How do you get a grip on a surface where exposed backbone, small side chains and aromatic rings sit among charged residues? A binder has to cover the nonpolar parts closely without stranding the polar groups next to them, which give up their hydrogen bonds to water when buried. That is the problem posed by a mostly helical site on a CdiI immunity protein domain-containing protein from Paraburkholderia.

The target sequence is: MKNQSTYPELGHFFRAYLNQDYDLSGDTLAEVVECYKQGTPVDAHERVLSEIERFKGEHPDLDKAFDEAYGQDCSPDLWGHTTASLLMELKQILSE

The starting design, a 91-residue minibinder, is: SRYLSEKQKELLVEYANQLIDDAEEVIEEVIEIKENGEDVDEEELEKEILKAILIAANFIDYLEQYADDPEIQELIKIFNILVKILKKLLQ

Folding the sequences together gives this model.
Amino acid sequence: MKNQSTYPELGHFFRAYLNQDYDLSGDTLAEVVECYKQGTPVDAHERVLSEIERFKGEHPDLDKAFDEAYGQDCSPDLWGHTTASLLMELKQILSE
Amino acid sequence: SRYLSEKQKELLVEYANQLIDDAEEVIEEVIEIKENGEDVDEEELEKEILKAILIAANFIDYLEQYADDPEIQELIKIFNILVKILKKLLQ
């Protein structure tokens, strides 16, 4: 109940598209993000991009903060990423 | 609950209508396949239906943040109907 709001669009992305059912969204990270883009308006994408930058800027220990916030839905190493490289790839795909 | 500007609402509604068109295309394709007795990959057809359900269900969740707006409430109703139809096609 209290864990929303600071990064609500980013939270929705991980909860909705990168959770345990992610294989329905796609087989690769790029395919999952494209599924999110299919189901979400472009102004929400812009807010996710902004939230990624805020998350990176507001948390000196990025790995710890990411694991605490989104570790239930996403483990970056299972996607072949560090936390930083995962967030960078998300930004890249969302910007296209 | 959050509020939308008139411009933001116009864009959201336009996007919702595109998603409705997409879901209806899947529904029509599946119905035609079943009515004609077409020989199709059942596993791939099931995945297509499940993906359509996922997108619609997640868009309902997205719309809930604006659910005080009557026009958004109506969109939520439409997407719930689409999900019901898609789930019936899995049967």

Every structure and binding outcome here comes from computation, with nothing measured in the lab.

In the starting model, the binder's second helix makes most of the contacts. Its Asn58 lies against target Ala16 and Tyr17, its Asp61 meets target His12 and Arg15, and its Tyr62 rests on target Thr40, Pro41 and Ala44. From the first helix, Tyr15 hydrogen-bonds to the target backbone, while Arg2, in a loop, forms a salt bridge with target Glu9. Each variant is made from, and compared with, the best design so far, which we'll call the template.

## Variant 1: N58V and D61E

The N58V and D61E variant is thought to leave the binder far better able to bind the target. Binder Asn58 hydrogen-bonds to the backbone of target Ala16. Valine gives up that bond but nestles among target Tyr17, Cys35, Tyr36 and Gly39, and its own backbone bonds to Tyr17. At binder position 61, aspartate's hydrogen bond to His12 and salt bridge with Arg15 give way to a glutamate that lies against Ala16 and Tyr17 and bonds to His12 through its backbone.

A compact nonpolar side chain plausibly suits this tyrosine-lined patch better than an amide, although the two mutations arrive together and neither can claim the gain alone. Both carry forward into the new template.

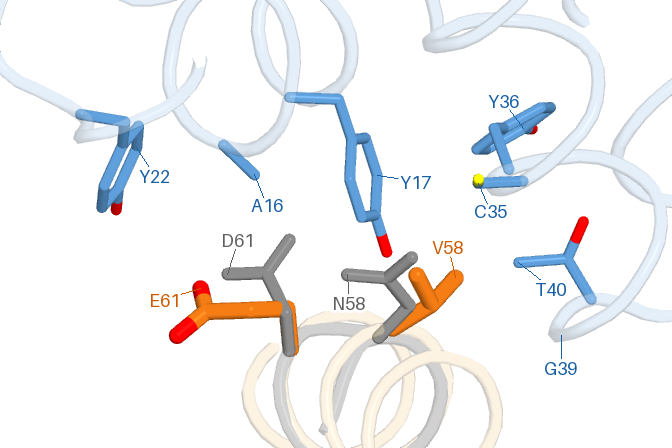
N58V and D61E near target Ala16, Tyr17, Cys35 and Tyr36, with the old binder laid onto the new pose, old side chains in gray, new ones in orange and target residues in blue. These views use one predicted model apiece and draw its polar contacts as dashes; the text goes by what most predictions agree on, which may be fewer bonds.

## Variant 2: E61F and Q65H

With E61F and Q65H, the binder likely ranks far below the template. Binder Glu61 and Gln65, a helical turn apart, both touch target His12 in the template. The variant cannot be placed reliably on the target, so its contacts are unknown. Two rigid rings may be hard to fit where flexible side chains sit, but either mutation could be responsible. Neither is kept.

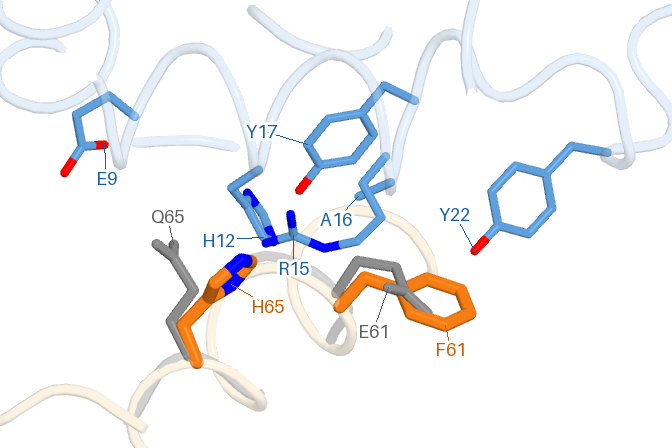
E61F and Q65H laid onto the template's pose, near target His12, Arg15, Ala16 and Tyr17.

## Variant 3: K51V

Binding after K51V is predicted to be much weaker. Lys51, on the binder's second helix, only grazes target Gln38, yet with valine no convincing complex emerges. So slight a contact doesn't explain the loss. Valine's lower preference for helices, or the missing charge, might matter. Lys51 stays.

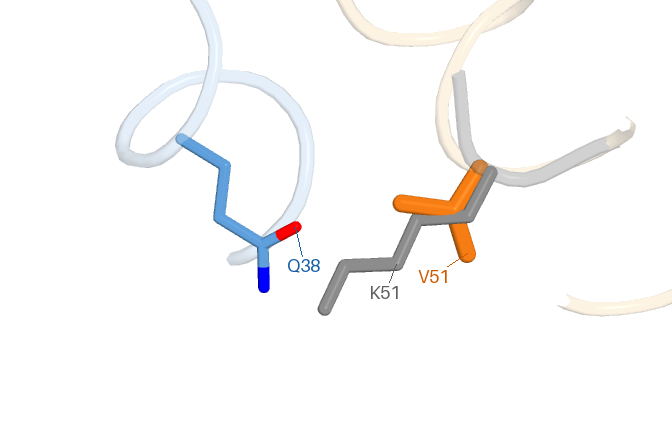
K51V laid onto the template's pose, beside target Gln38.

## Variant 4: Y62H

Y62H is expected to leave the binder about as able to bind as before. Binder Tyr62 covers target Thr40, Pro41 and Ala44 and hydrogen-bonds to Arg47. Histidine loses Ala44 and Arg47 but retains the packing against Thr40 and Pro41, along with the bond from its backbone to target Tyr17. This suggests that a smaller ring can do the essential work here. With no clear gain, the template keeps tyrosine.

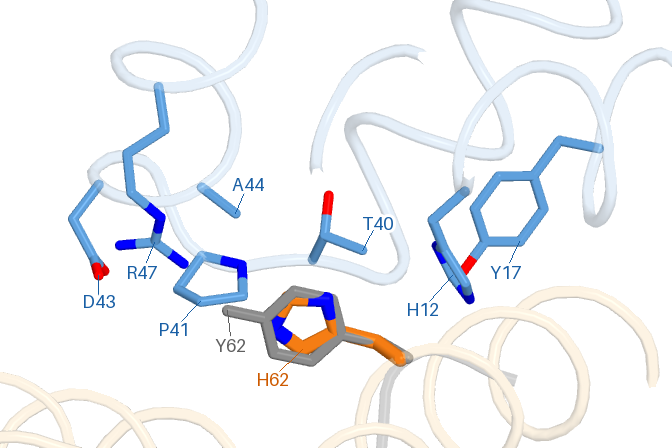
Y62H with target Tyr17, Thr40, Pro41, Ala44 and Arg47.

## Variant 5: Y15I

Y15I likely puts the binder far below the template. Binder Tyr15 lies across target Gly39, Thr40 and Pro41, hydrogen-bonding to the backbone of Gln38 and Thr40. Isoleucine still touches Thr40 and Pro41 but has no hydroxyl to offer. On the binder's other helix, the backbones of Val58 and Glu61 also lose their bonds to target Tyr17 and His12, so the cost may lie partly in how the wider interface settles. The mutation is dropped.

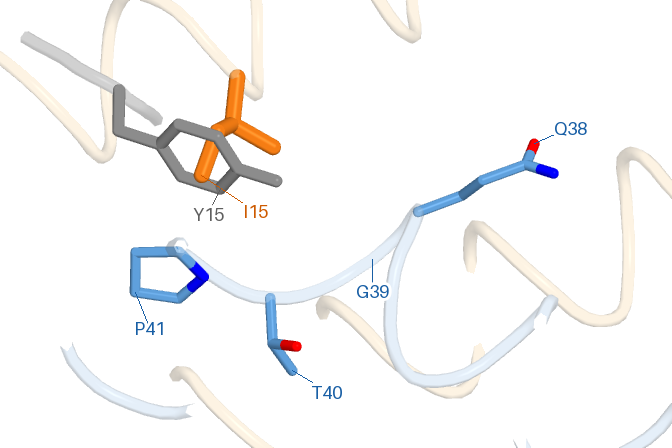
Y15I against target Gln38, Gly39, Thr40 and Pro41.

## Variant 6: R2S

Computed binding after R2S is much weaker. Binder Arg2 pairs with target Glu9, though it also sits near the like charge of target Arg47. Serine is short and neutral, and the variant has no dependable docked position. The salt bridge seems to be worth more than any relief from repulsion, and Arg2 remains.

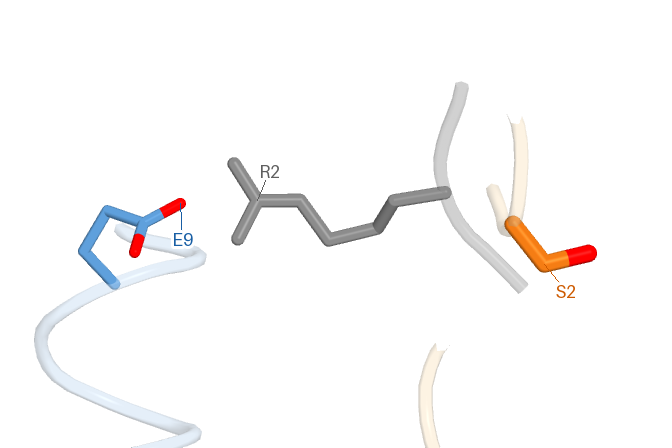
R2S with target Glu9.

## Variant 7: F59M

The F59M variant is thought to bind the target far better. Phe59, on the binder's second helix, presses against target Gly39, which methionine only brushes. The new contacts appear on the first helix: binder Gln8 reaches target Arg47, Leu11 meets Asp43, and Leu12 meets Pro41. Binder Tyr15 meanwhile loses its bond to the Thr40 backbone.

One reading is that swapping a rigid ring for a flexible chain lets the first helix settle against the target. F59M joins N58V and D61E in the template.

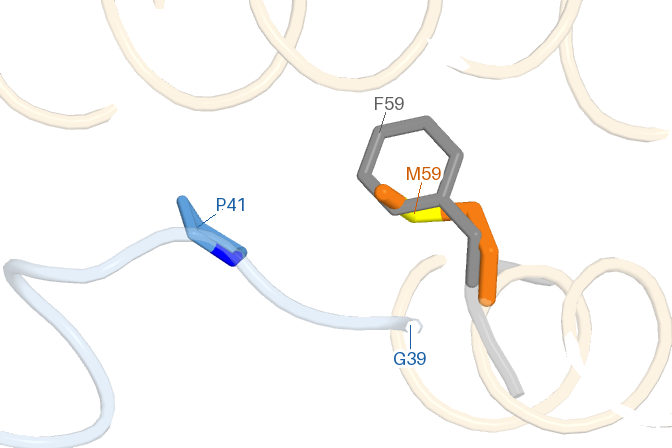
F59M beside target Gly39 and Pro41.

## Variant 8: V58I

With V58I, the binder likely falls far behind the new template. Isoleucine touches the same target residues as valine (Tyr17, Cys35, Tyr36 and Gly39) and keeps the backbone bond to Tyr17. Farther off, binder Arg2 loses its contact with target Pro8, and Gln8 loses Arg47. The local contacts don't explain the drop, but an extra carbon in a snug space could nudge the rest of the binder out of place. Valine stays.

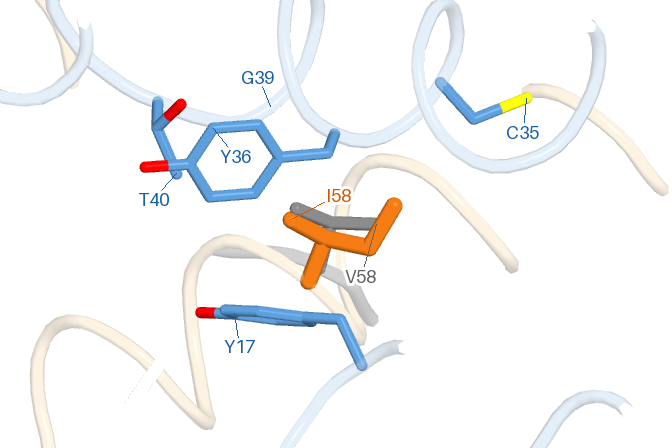
V58I among target Tyr17, Cys35, Tyr36 and Gly39.

## Variant 9: Y15T

Binding after Y15T is predicted to be about the same. Threonine gives up tyrosine's bond to the target Gln38 backbone and its packing against Thr40, keeping only Pro41, which binder Leu11 now touches too. In this template, then, the ring and its hydrogen bond appear dispensable. The contrast with Y15I could reflect threonine's smaller, more polar side chain or the arrival of Met59 in between. The template is unchanged.

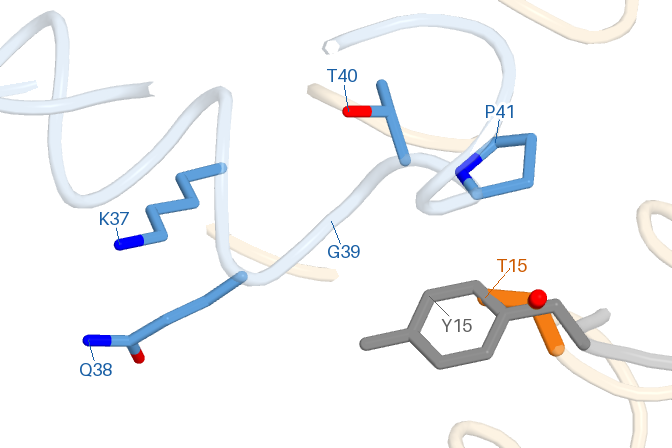
Y15T alongside target Lys37 through Pro41.

## Variant 10: L54T and E61K

Together, L54T and E61K are expected to leave the binder much less able to bind. In the template, binder Leu54 touches target Cys35, while Glu61 engages His12 and Tyr17. The variant docks differently, and neither new residue holds a lasting contact. Losing nonpolar surface at position 54 or reversing the charge at 61 could each be the cause. Both mutations are discarded.

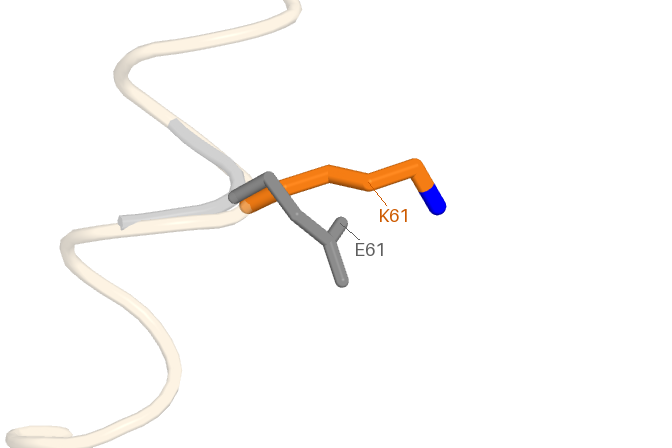
E61K with the old binder laid onto the new pose, where no target residue is near enough to draw.

## Variant 11: I55G

With I55G, the binder likely ranks far beneath the template. Binder Ile55 rests against target Gln38, whereas glycine makes no consistent contact and the binder adopts another pose. Glycine both removes the packing surface and tends to loosen helices, so the damage may extend along the helix that carries Val58 and Tyr62. Ile55 is retained.

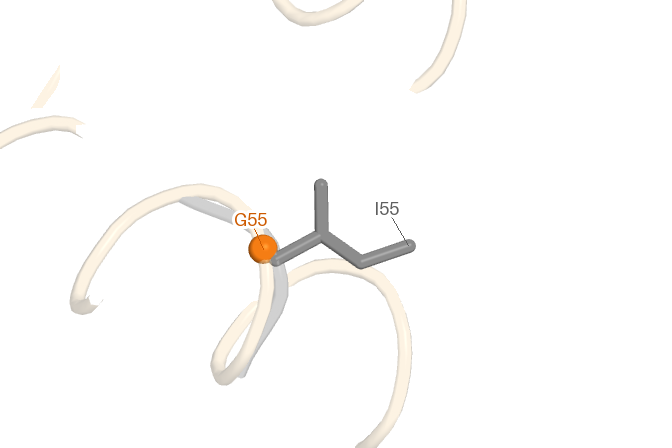
I55G with the old binder laid onto the new pose and no target residue within drawing range.

## Variant 12: V58A and E61Q

Modelled binding after V58A and E61Q is weaker. Binder Ala58 still touches target Tyr17, Tyr36 and Gly39 but loses Cys35 and the backbone bond to Tyr17. Gln61 leans on target His12 without glutamate's backbone bond to it or its contact with Tyr17. The pose shifts, bringing binder Ile53 to target Tyr22 and Ile55 to Cys35, while Gln8 and Leu11 lose their partners. Alanine may underfill the space that valine occupies, though the glutamine could also contribute. Neither mutation carries forward.

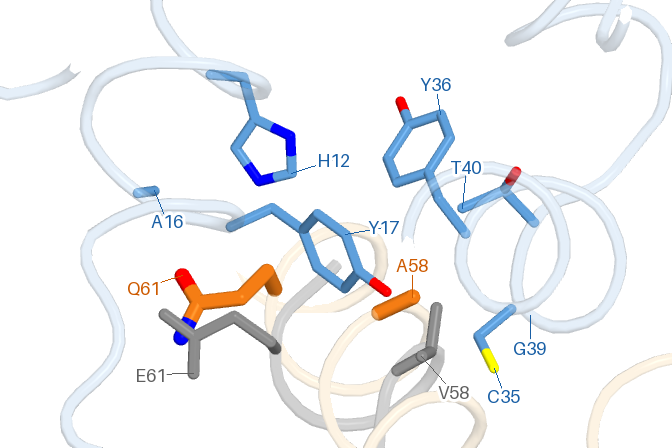
V58A and E61Q with target His12, Tyr17, Cys35, Tyr36 and Gly39.

## Variant 13: Y15W and L19F

The Y15W and L19F variant is thought to bind far less well. Binder Trp15 covers target Gly39, Thr40 and Pro41 but lacks tyrosine's bond to the Gln38 backbone. Binder Leu19 touches Gly39, while Phe19 finds no stable partner. Since Y15T loses the same hydrogen bond at little predicted cost, added bulk at one or both positions is the likelier problem. The template stands.

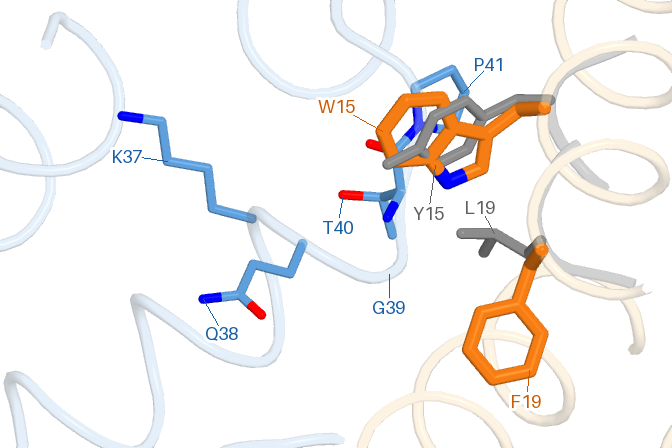
Y15W and L19F beside target Lys37 through Pro41.

## Variant 14: Q65I

Q65I likely drops the binder far below the template. Both glutamine and isoleucine lie against target His12. Elsewhere, binder Met59 gains contact with target Gly39, but Gln8 loses Arg47 and Leu54 loses Cys35. A flexible polar side chain may be a better neighbor for histidine than a branched hydrocarbon, though the contacts alone don't account for so large a change. Gln65 stays.

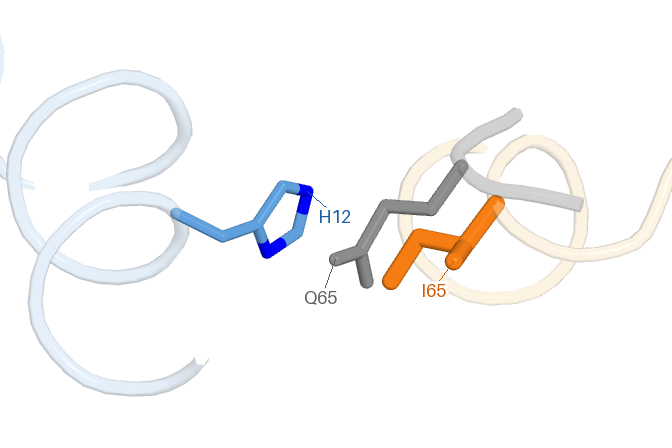
Q65I next to target His12.

## Variant 15: Q8W and Y62G

Binding after Q8W and Y62G is predicted to be far weaker. In this template, binder Tyr62 hydrogen-bonds to target Glu9 and Arg47 as well as covering Thr40, Pro41 and Ala44, and binder Gln8 touches Arg47. The variant sits differently on the target, with neither replacement in steady contact. Removing the ring that Y62H preserves is a plausible cause, but the bulky tryptophan cannot be ruled out. Neither is adopted.

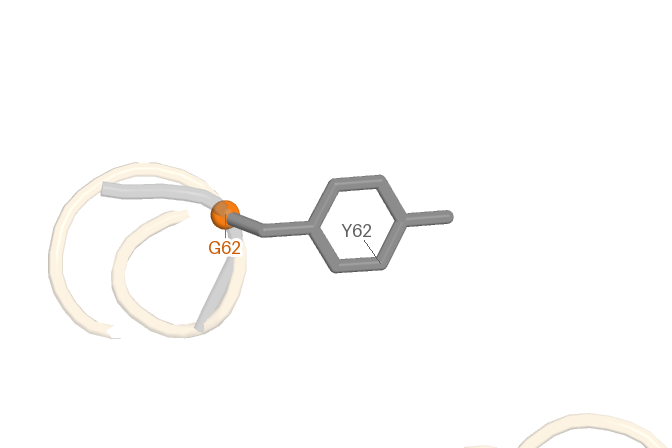
Y62G with the old binder laid onto the new pose, too far from any target residue for one to be drawn.

## Variant 16: K51H and L54V

K51H and L54V are expected to leave the binder much less able to bind. Binder His51 makes a hydrogen bond to target Gln38, which lysine hardly reaches, and Val54 keeps leucine's contact with target Cys35 while adding Leu24. However, binder Arg2 and Gln8 lose their packing against target Pro8 and Arg47. The contacts give no clear explanation, a reminder that local gains need not improve the whole complex. Both mutations are set aside.

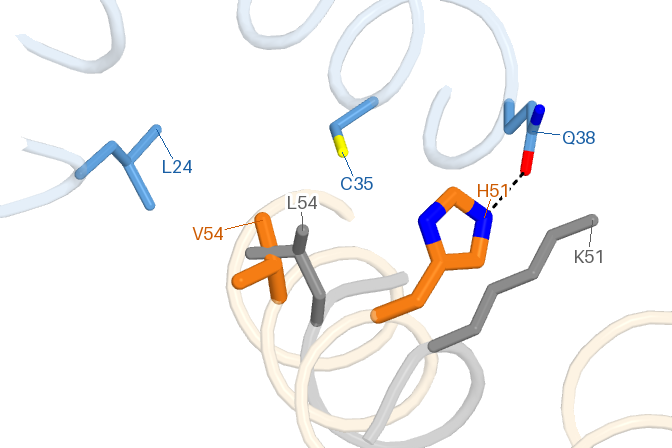
K51H and L54V with target Leu24, Cys35 and Gln38.

## Variant 17: R2N and V58H

With R2N and V58H, the binder likely ranks far below the template. Binder Arg2 pairs with target Glu9, and Val58 fits among target Tyr17, Cys35, Tyr36 and Gly39, but their replacements yield no trustworthy pose. Asparagine cannot form a salt bridge, and histidine is larger and more polar than valine. Given R2S and V58I, either change might be enough, and neither is kept.

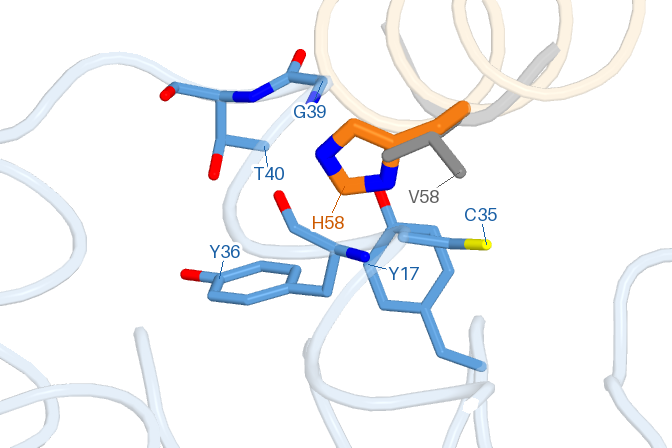
V58H laid onto the template's pose, among target Tyr17, Cys35, Tyr36 and Gly39.

## What this target wants

The best design overall is variant 7, which carries N58V, F59M and D61E. It is predicted to bind far better than the starting design, and its interface is modelled with confidence.

Its sequence is: SRYLSEKQKELLVEYANQLIDDAEEVIEEVIEIKENGEDVDEEELEKEILKAILIAAVMIEYLEQYADDPEIQELIKIFNILVKILKKLLQ

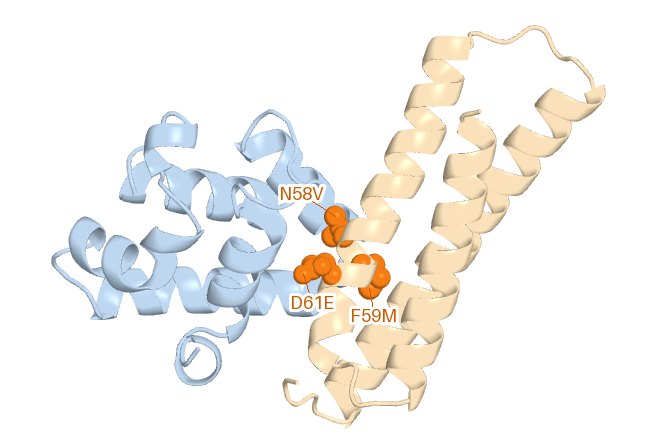
The final complex, with the target in pale blue, the binder in pale orange and the side chains changed by N58V, F59M and D61E as orange spheres.

At the center of the interface, the predictions favor a compact nonpolar residue at binder position 58, where valine fits target Tyr17, Cys35, Tyr36 and Gly39. Around it they favor glutamate at 61 and glutamine at 65 near target His12, flexible methionine over phenylalanine at 59, and a tyrosine or histidine ring at 62 across target Thr40 and Pro41.

Toward the edges, they favor keeping binder Arg2 opposite target Glu9, along with Lys51, Leu54 and Ile55 near target Cys35 and Gln38. The first helix does best lying along target Pro41, Asp43 and Arg47, with either tyrosine or threonine at position 15.

The predictions disfavor extra bulk facing target Gly39, loss of the charge at binder position 2, glycine within the second helix, and branched nonpolar replacements at 15, 51 and 65, though some of this evidence comes from paired mutations. Overall, they favor side chains sized to let both binder helices rest on the target at once.